Minibinder variants against archaeal ribonuclease P protein component 2

The target is archaeal ribonuclease P protein component 2, or possibly one domain of it. Its binding site combines a helical face, neighbouring strands and loops, with hydrophobic patches bordered by many basic side chains.

Target sequence: MKILPSSRQKKRYVTFQIMGNHTFSLPDVQEEVEKALLLFFGQWGLAQSSPLFLKEKFSAKNQKFIIKVNHKYVDELKAALTLIKKIKNQPVIIRSLITSGVLKKASSLLEK

Starting binder, 63 residues: SMSLAERLARMAVEAAVDFATSEGDDDPDEEPPAPPEVRLRMLLMILRSHARFLREEAKEEQQ

The binder meets this site with two helices and the acidic loop between them. All structures here are modelled, and every verdict on binding is computed from them, not measured. Each variant is made from the current lead, initially the starting binder, and all substitutions are in the binder.

1. A12L, in helix 1, gives a predicted loss. The alanine only grazes target I93, and the leucine variant cannot be placed reliably on the target. There may be too little room here for a larger side chain.

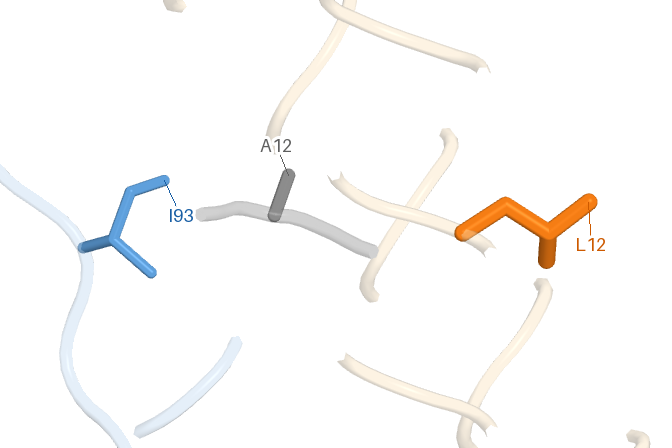
A12L overlaid on the earlier pose beside target I93, with the old side chain gray, the new one orange and the target residue blue. Throughout, dashed lines are the polar contacts of just the one model drawn; a bond that most other predictions lack is treated as absent in the text.

2. H50I, in helix 2, comes out behind in the prediction. The histidine hydrogen-bonds to the backbone of target T82 and rests against target K85. The variant has no dependable pose, but isoleucine's inability to make that bond is a likely cost.

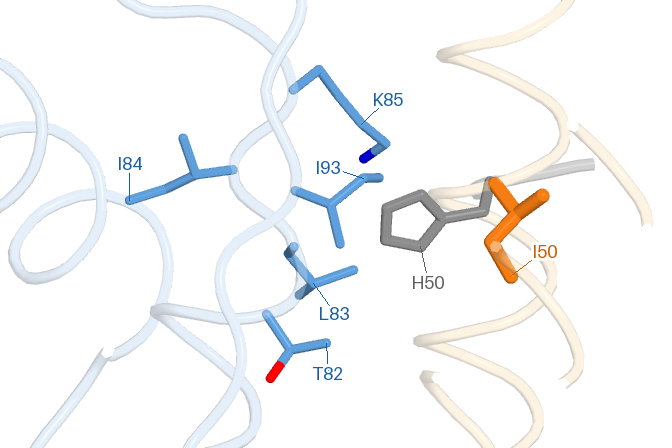
H50I overlaid on the earlier pose, near target T82, K85 and I93.

3. With S49L, also in helix 2, the binder is predicted to bind more weakly. Leucine removes the hydroxyl that hydrogen-bonds to target K85, and the binder's placement becomes uncertain. A small polar group probably suits this lysine better.

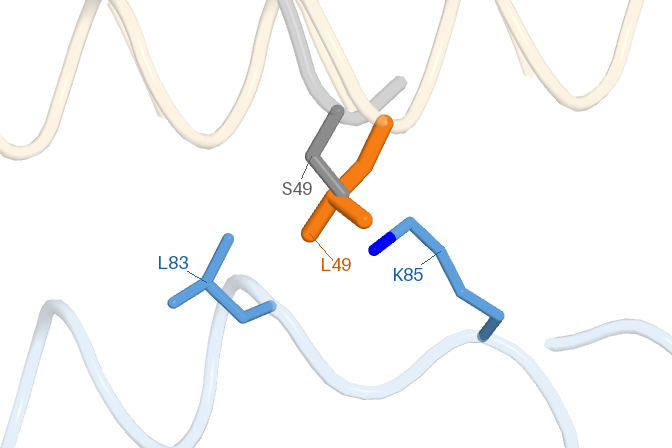
S49L overlaid on the earlier pose, with target L83 and K85.

4. E23G, in the loop, brings a predicted gain and becomes the current lead. The glutamate has no consistent partner, and glycine merely brushes target L97. Nearby, binder D18 gains packing against target R95, and binder D25 against target T99. Glycine's backbone freedom may help these neighbours settle.

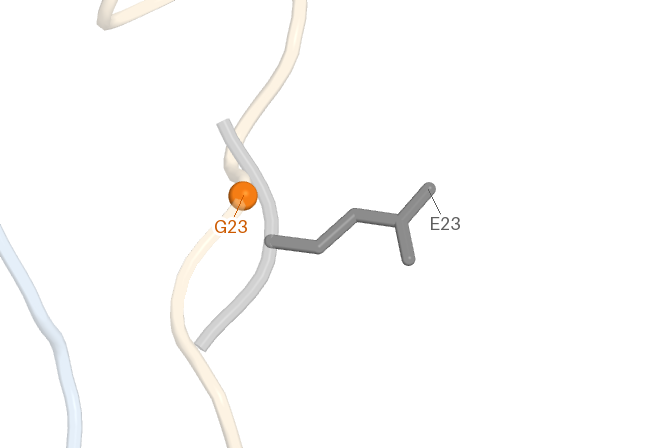
E23G, with no target residue near enough to be drawn.

5. D18Q, M42H and F53E together produce a large predicted loss. In the current lead, D18 forms a salt bridge with target R95, M42 lies against target D75, E76 and A79, and F53 covers target K85 and P91. The variant removes a charge from helix 1 and two hydrophobic groups from helix 2. It yields no trustworthy pose, and the effects cannot be separated.

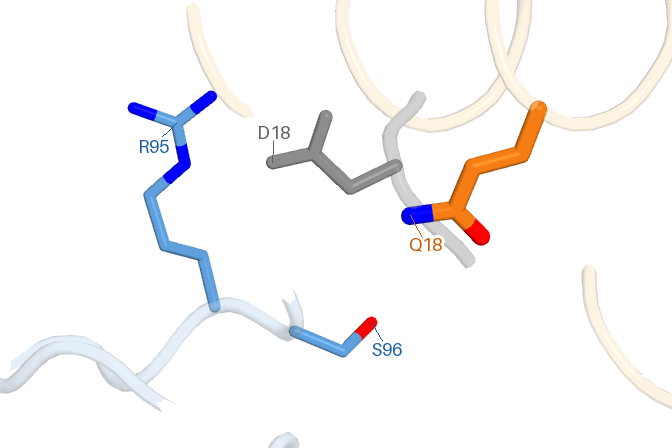
D18Q overlaid on the earlier pose, with target R95 and S96.

6. The combination of L8Y, D18S and M45S comes out far behind in the prediction. It enlarges the side chain facing target P91, removes the acid paired with target R95, and shortens the side chain touching target F40 and L83. Any of these could matter, and the new contacts are uncertain.

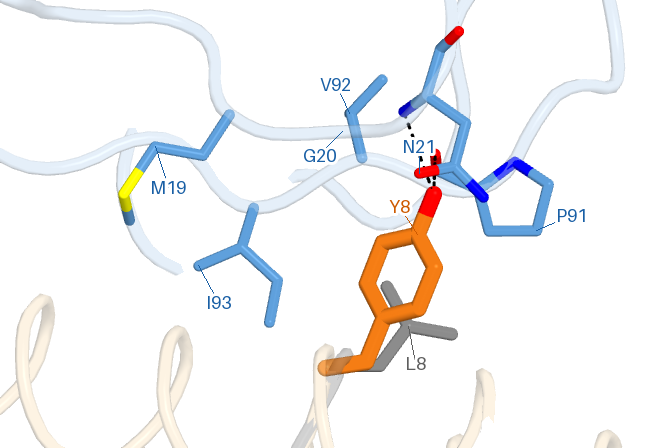
L8Y among target M19, N21, P91 and I93.

7. M42R alone is predicted to bind much more weakly. The methionine sits against target D75, E76 and A79. Although the two acids might seem to invite arginine, no reliable arrangement emerges. This spot probably needs nonpolar packing and tolerates a bulky charge poorly.

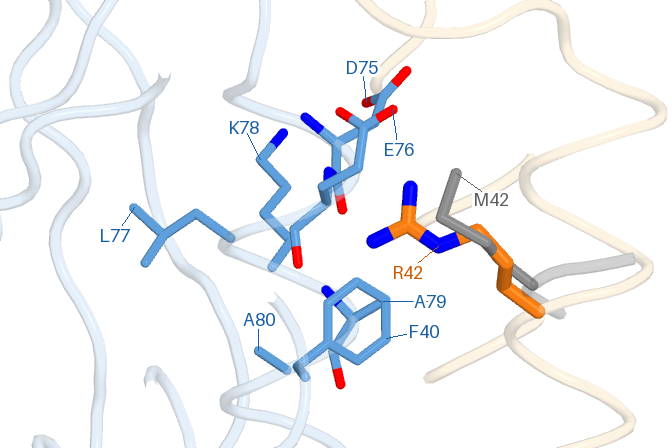
M42R overlaid on the earlier pose, near target F40, D75, E76 and A79.

8. E30G, in the loop, results in a predicted loss. The glutamate lies along target R12 and forms a salt bridge with it, whereas glycine hardly reaches that residue. Losing the charge pair is the simplest explanation.

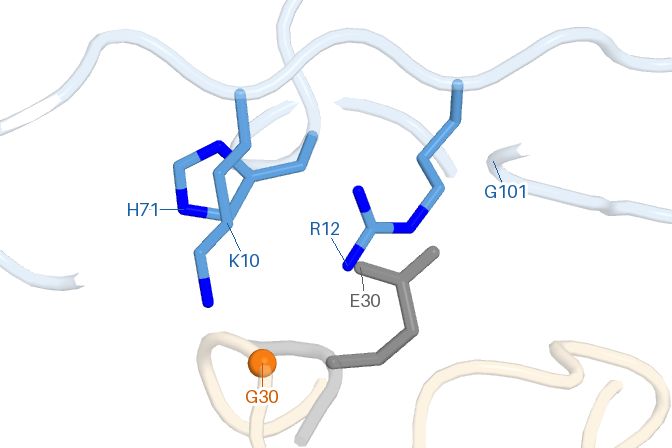
E30G with target K10, R12, H71 and G101.

9. L8I, G24V and H50V put the variant far behind in the prediction. In the current lead, L8 contacts target P91, G24 skims target I98 and T99, and H50 hydrogen-bonds to target K85 and the T82 backbone. The variant's pose is unresolved. Losing the histidine's bonds would fit variant 2, but the other two branched side chains may also contribute.

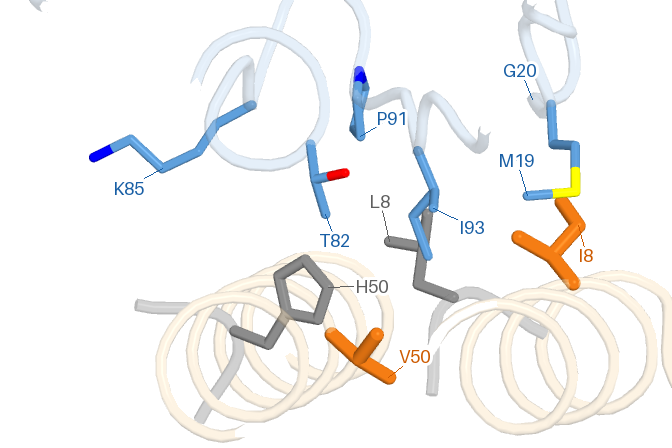
H50V and L8I, with target M19, T82, K85, P91 and I93.

10. A15G, D27T and E30D bring a large predicted loss. Beforehand, binder A15 touches target R95, while D27 grazes target R12 and E30 pairs with it. Glycine could loosen helix 1, and the loop loses one acid and has another shortened. Without a credible pose, the cause stays open.

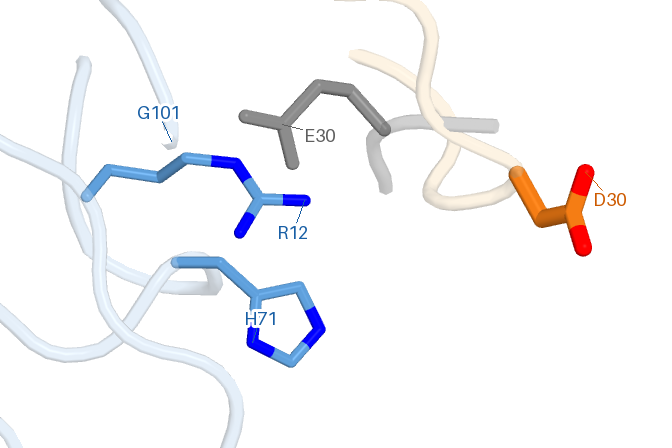
E30D overlaid on the earlier pose, with target R12, H71 and G101.

11. P33S, late in the loop, is predicted to bind much more tightly and is carried forward. Proline makes only glancing contact with target D75. Serine nestles against target K72 and Y73 and hydrogen-bonds to the target's V74 and D75 backbone and D75 and E76 side chains. Its own backbone also bonds to D75. A hydroxyl and a backbone NH, both absent from proline, plausibly enable this network. Elsewhere, binder D26 and E30 gain salt bridges to target R12 and K10 respectively, while binder E31 leaves target H71.

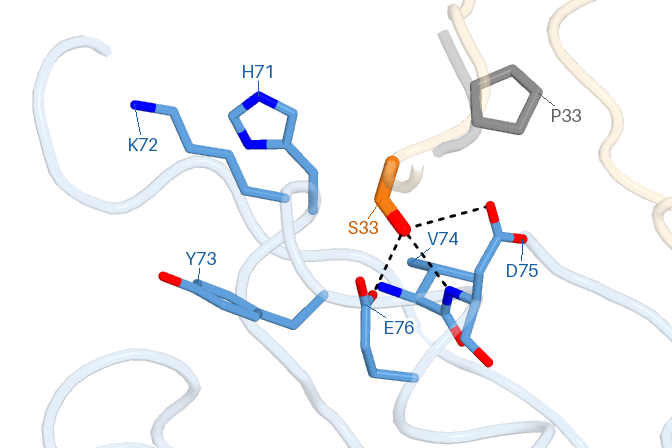
P33S beside the target stretch from H71 to E76.

12. S22G, early in the loop, leaves predicted binding about the same and is not kept. A backbone hydrogen bond to target K78 fades to a light touch, while binder E30 gains a salt bridge to target R12. The serine side chain appears to contribute little.

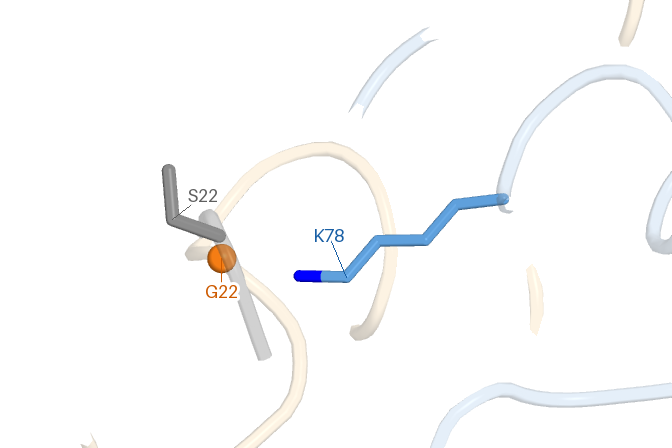
S22G next to target K78.

13. I46W, in helix 2, comes out behind in the prediction. Isoleucine fits against target A79, T82 and L83. Tryptophan keeps the latter two and adds a hydrogen bond to T82, but both it and binder M42 lose A79, and binder H50 loses target I93. The large ring seems to disturb the fit more than new contacts elsewhere can repay.

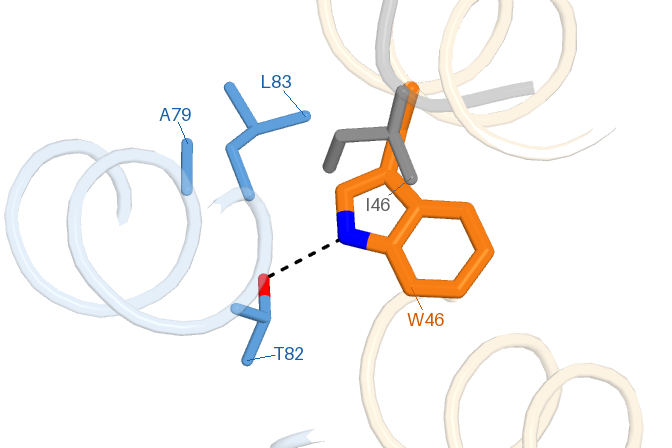
I46W with target A79, T82 and L83.

14. Together, R7H, D18H and G24Q give a predicted loss. Binder H7 loses a faint contact with target N21, and Q24 lacks glycine's backbone bond to target T99. H18 hydrogen-bonds to target R95 and the S96 backbone, but the salt bridge is gone. Binder D25 and D26 also lose their bridges to target R12. Weaker charge pairing may outweigh the new hydrogen bonds, though no substitution is isolated.

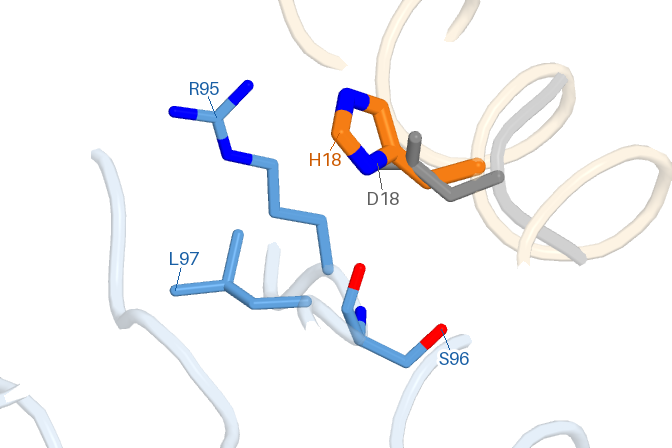
D18H with target R95, S96 and L97.

15. M11A, S22G and E57L come out ahead in the prediction, and all three enter the current lead. In helix 1, A11 keeps target M19 and I93 but releases G20. Binder G22 retains the backbone bond to target K78, and L57, in helix 2, replaces a charge with a hydrophobic group against target P91. Binder L4 now reaches target N21, and L8 adds target V92 and I93. Closer nonpolar packing is a plausible cause. S22G alone is neutral, which points toward the other two or the combination.

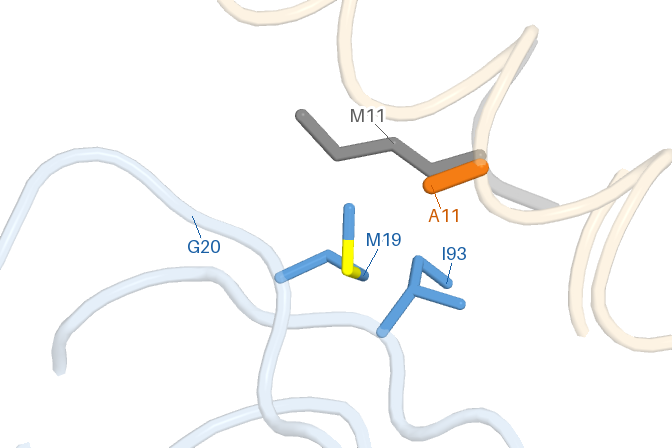
M11A with target M19, G20 and I93.

16. D18Y is predicted to bind more weakly. Tyrosine lies against target S96 and L97 but gives up the salt bridge to target R95, and binder R39 loses its bridge to target D75. The extra packing apparently cannot replace those charge pairs.

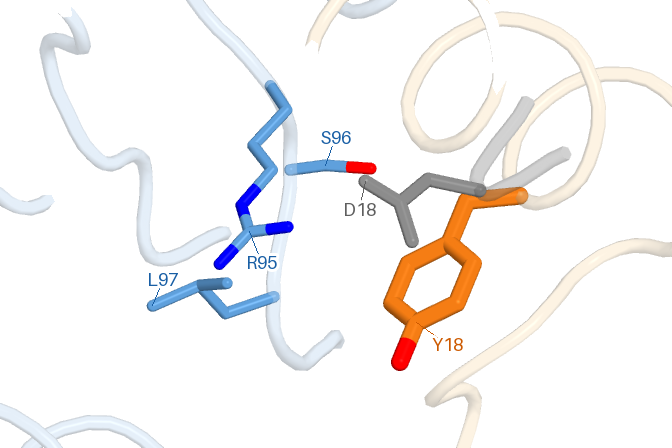
D18Y with target R95, S96 and L97.

17. M45L, in helix 2, comes out about level in the prediction, so methionine stays. Both side chains rest on target L83, suggesting that either medium-sized hydrophobic residue serves.

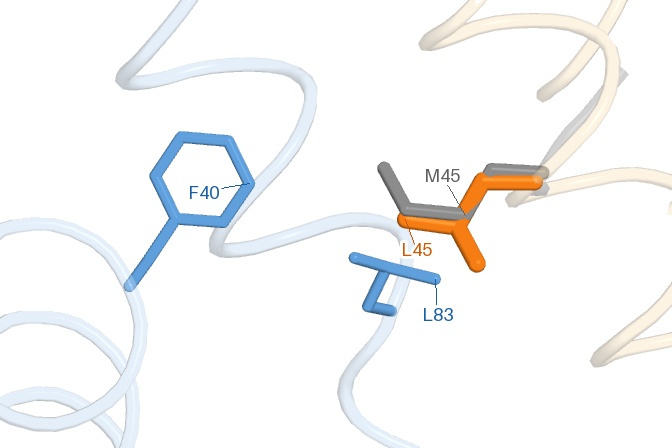
M45L with target F40 and L83.

The best design in this ranked series carries M11A, S22G, E23G, P33S and E57L. Its interface is confidently modelled, and it is predicted to bind much more tightly than the start.

Final sequence: SMSLAERLARAAVEAAVDFATGGGDDDPDEEPSAPPEVRLRMLLMILRSHARFLRELAKEEQQ

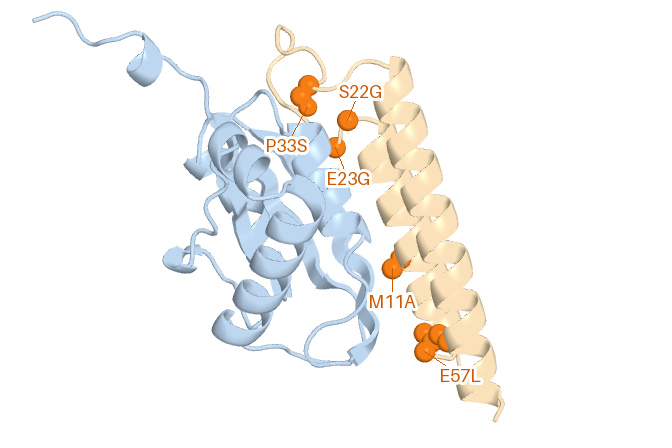
The final complex, with the target pale blue, the binder pale orange and side chains that differ from the start as orange spheres.

The predictions favor a binder with closely fitted nonpolar packing on two patches. Binder L8, A11, A12, F53 and L57 cover the patch around target M19, P91 and I93, with small residues at 11 and 12. Binder F19, M42, I46 and either methionine or leucine at 45 cover the helical face around target A79 and L83.

Around these patches, they favor specific polar partners: above all serine at 33 for target V74 to E76, along with serine at 49 for target K85 and histidine at 50 for the target T82 backbone. The preferred design also pairs aspartate at 18 with target R95, sets loop acids at 25, 26, 27 and 30 against target K10, R12 and K105, and has glycine at 23. The predictions argue against added bulk at 12 or 46, arginine at 42, aliphatic replacements at 49 or 50, and removal of the acids at 18 or 30.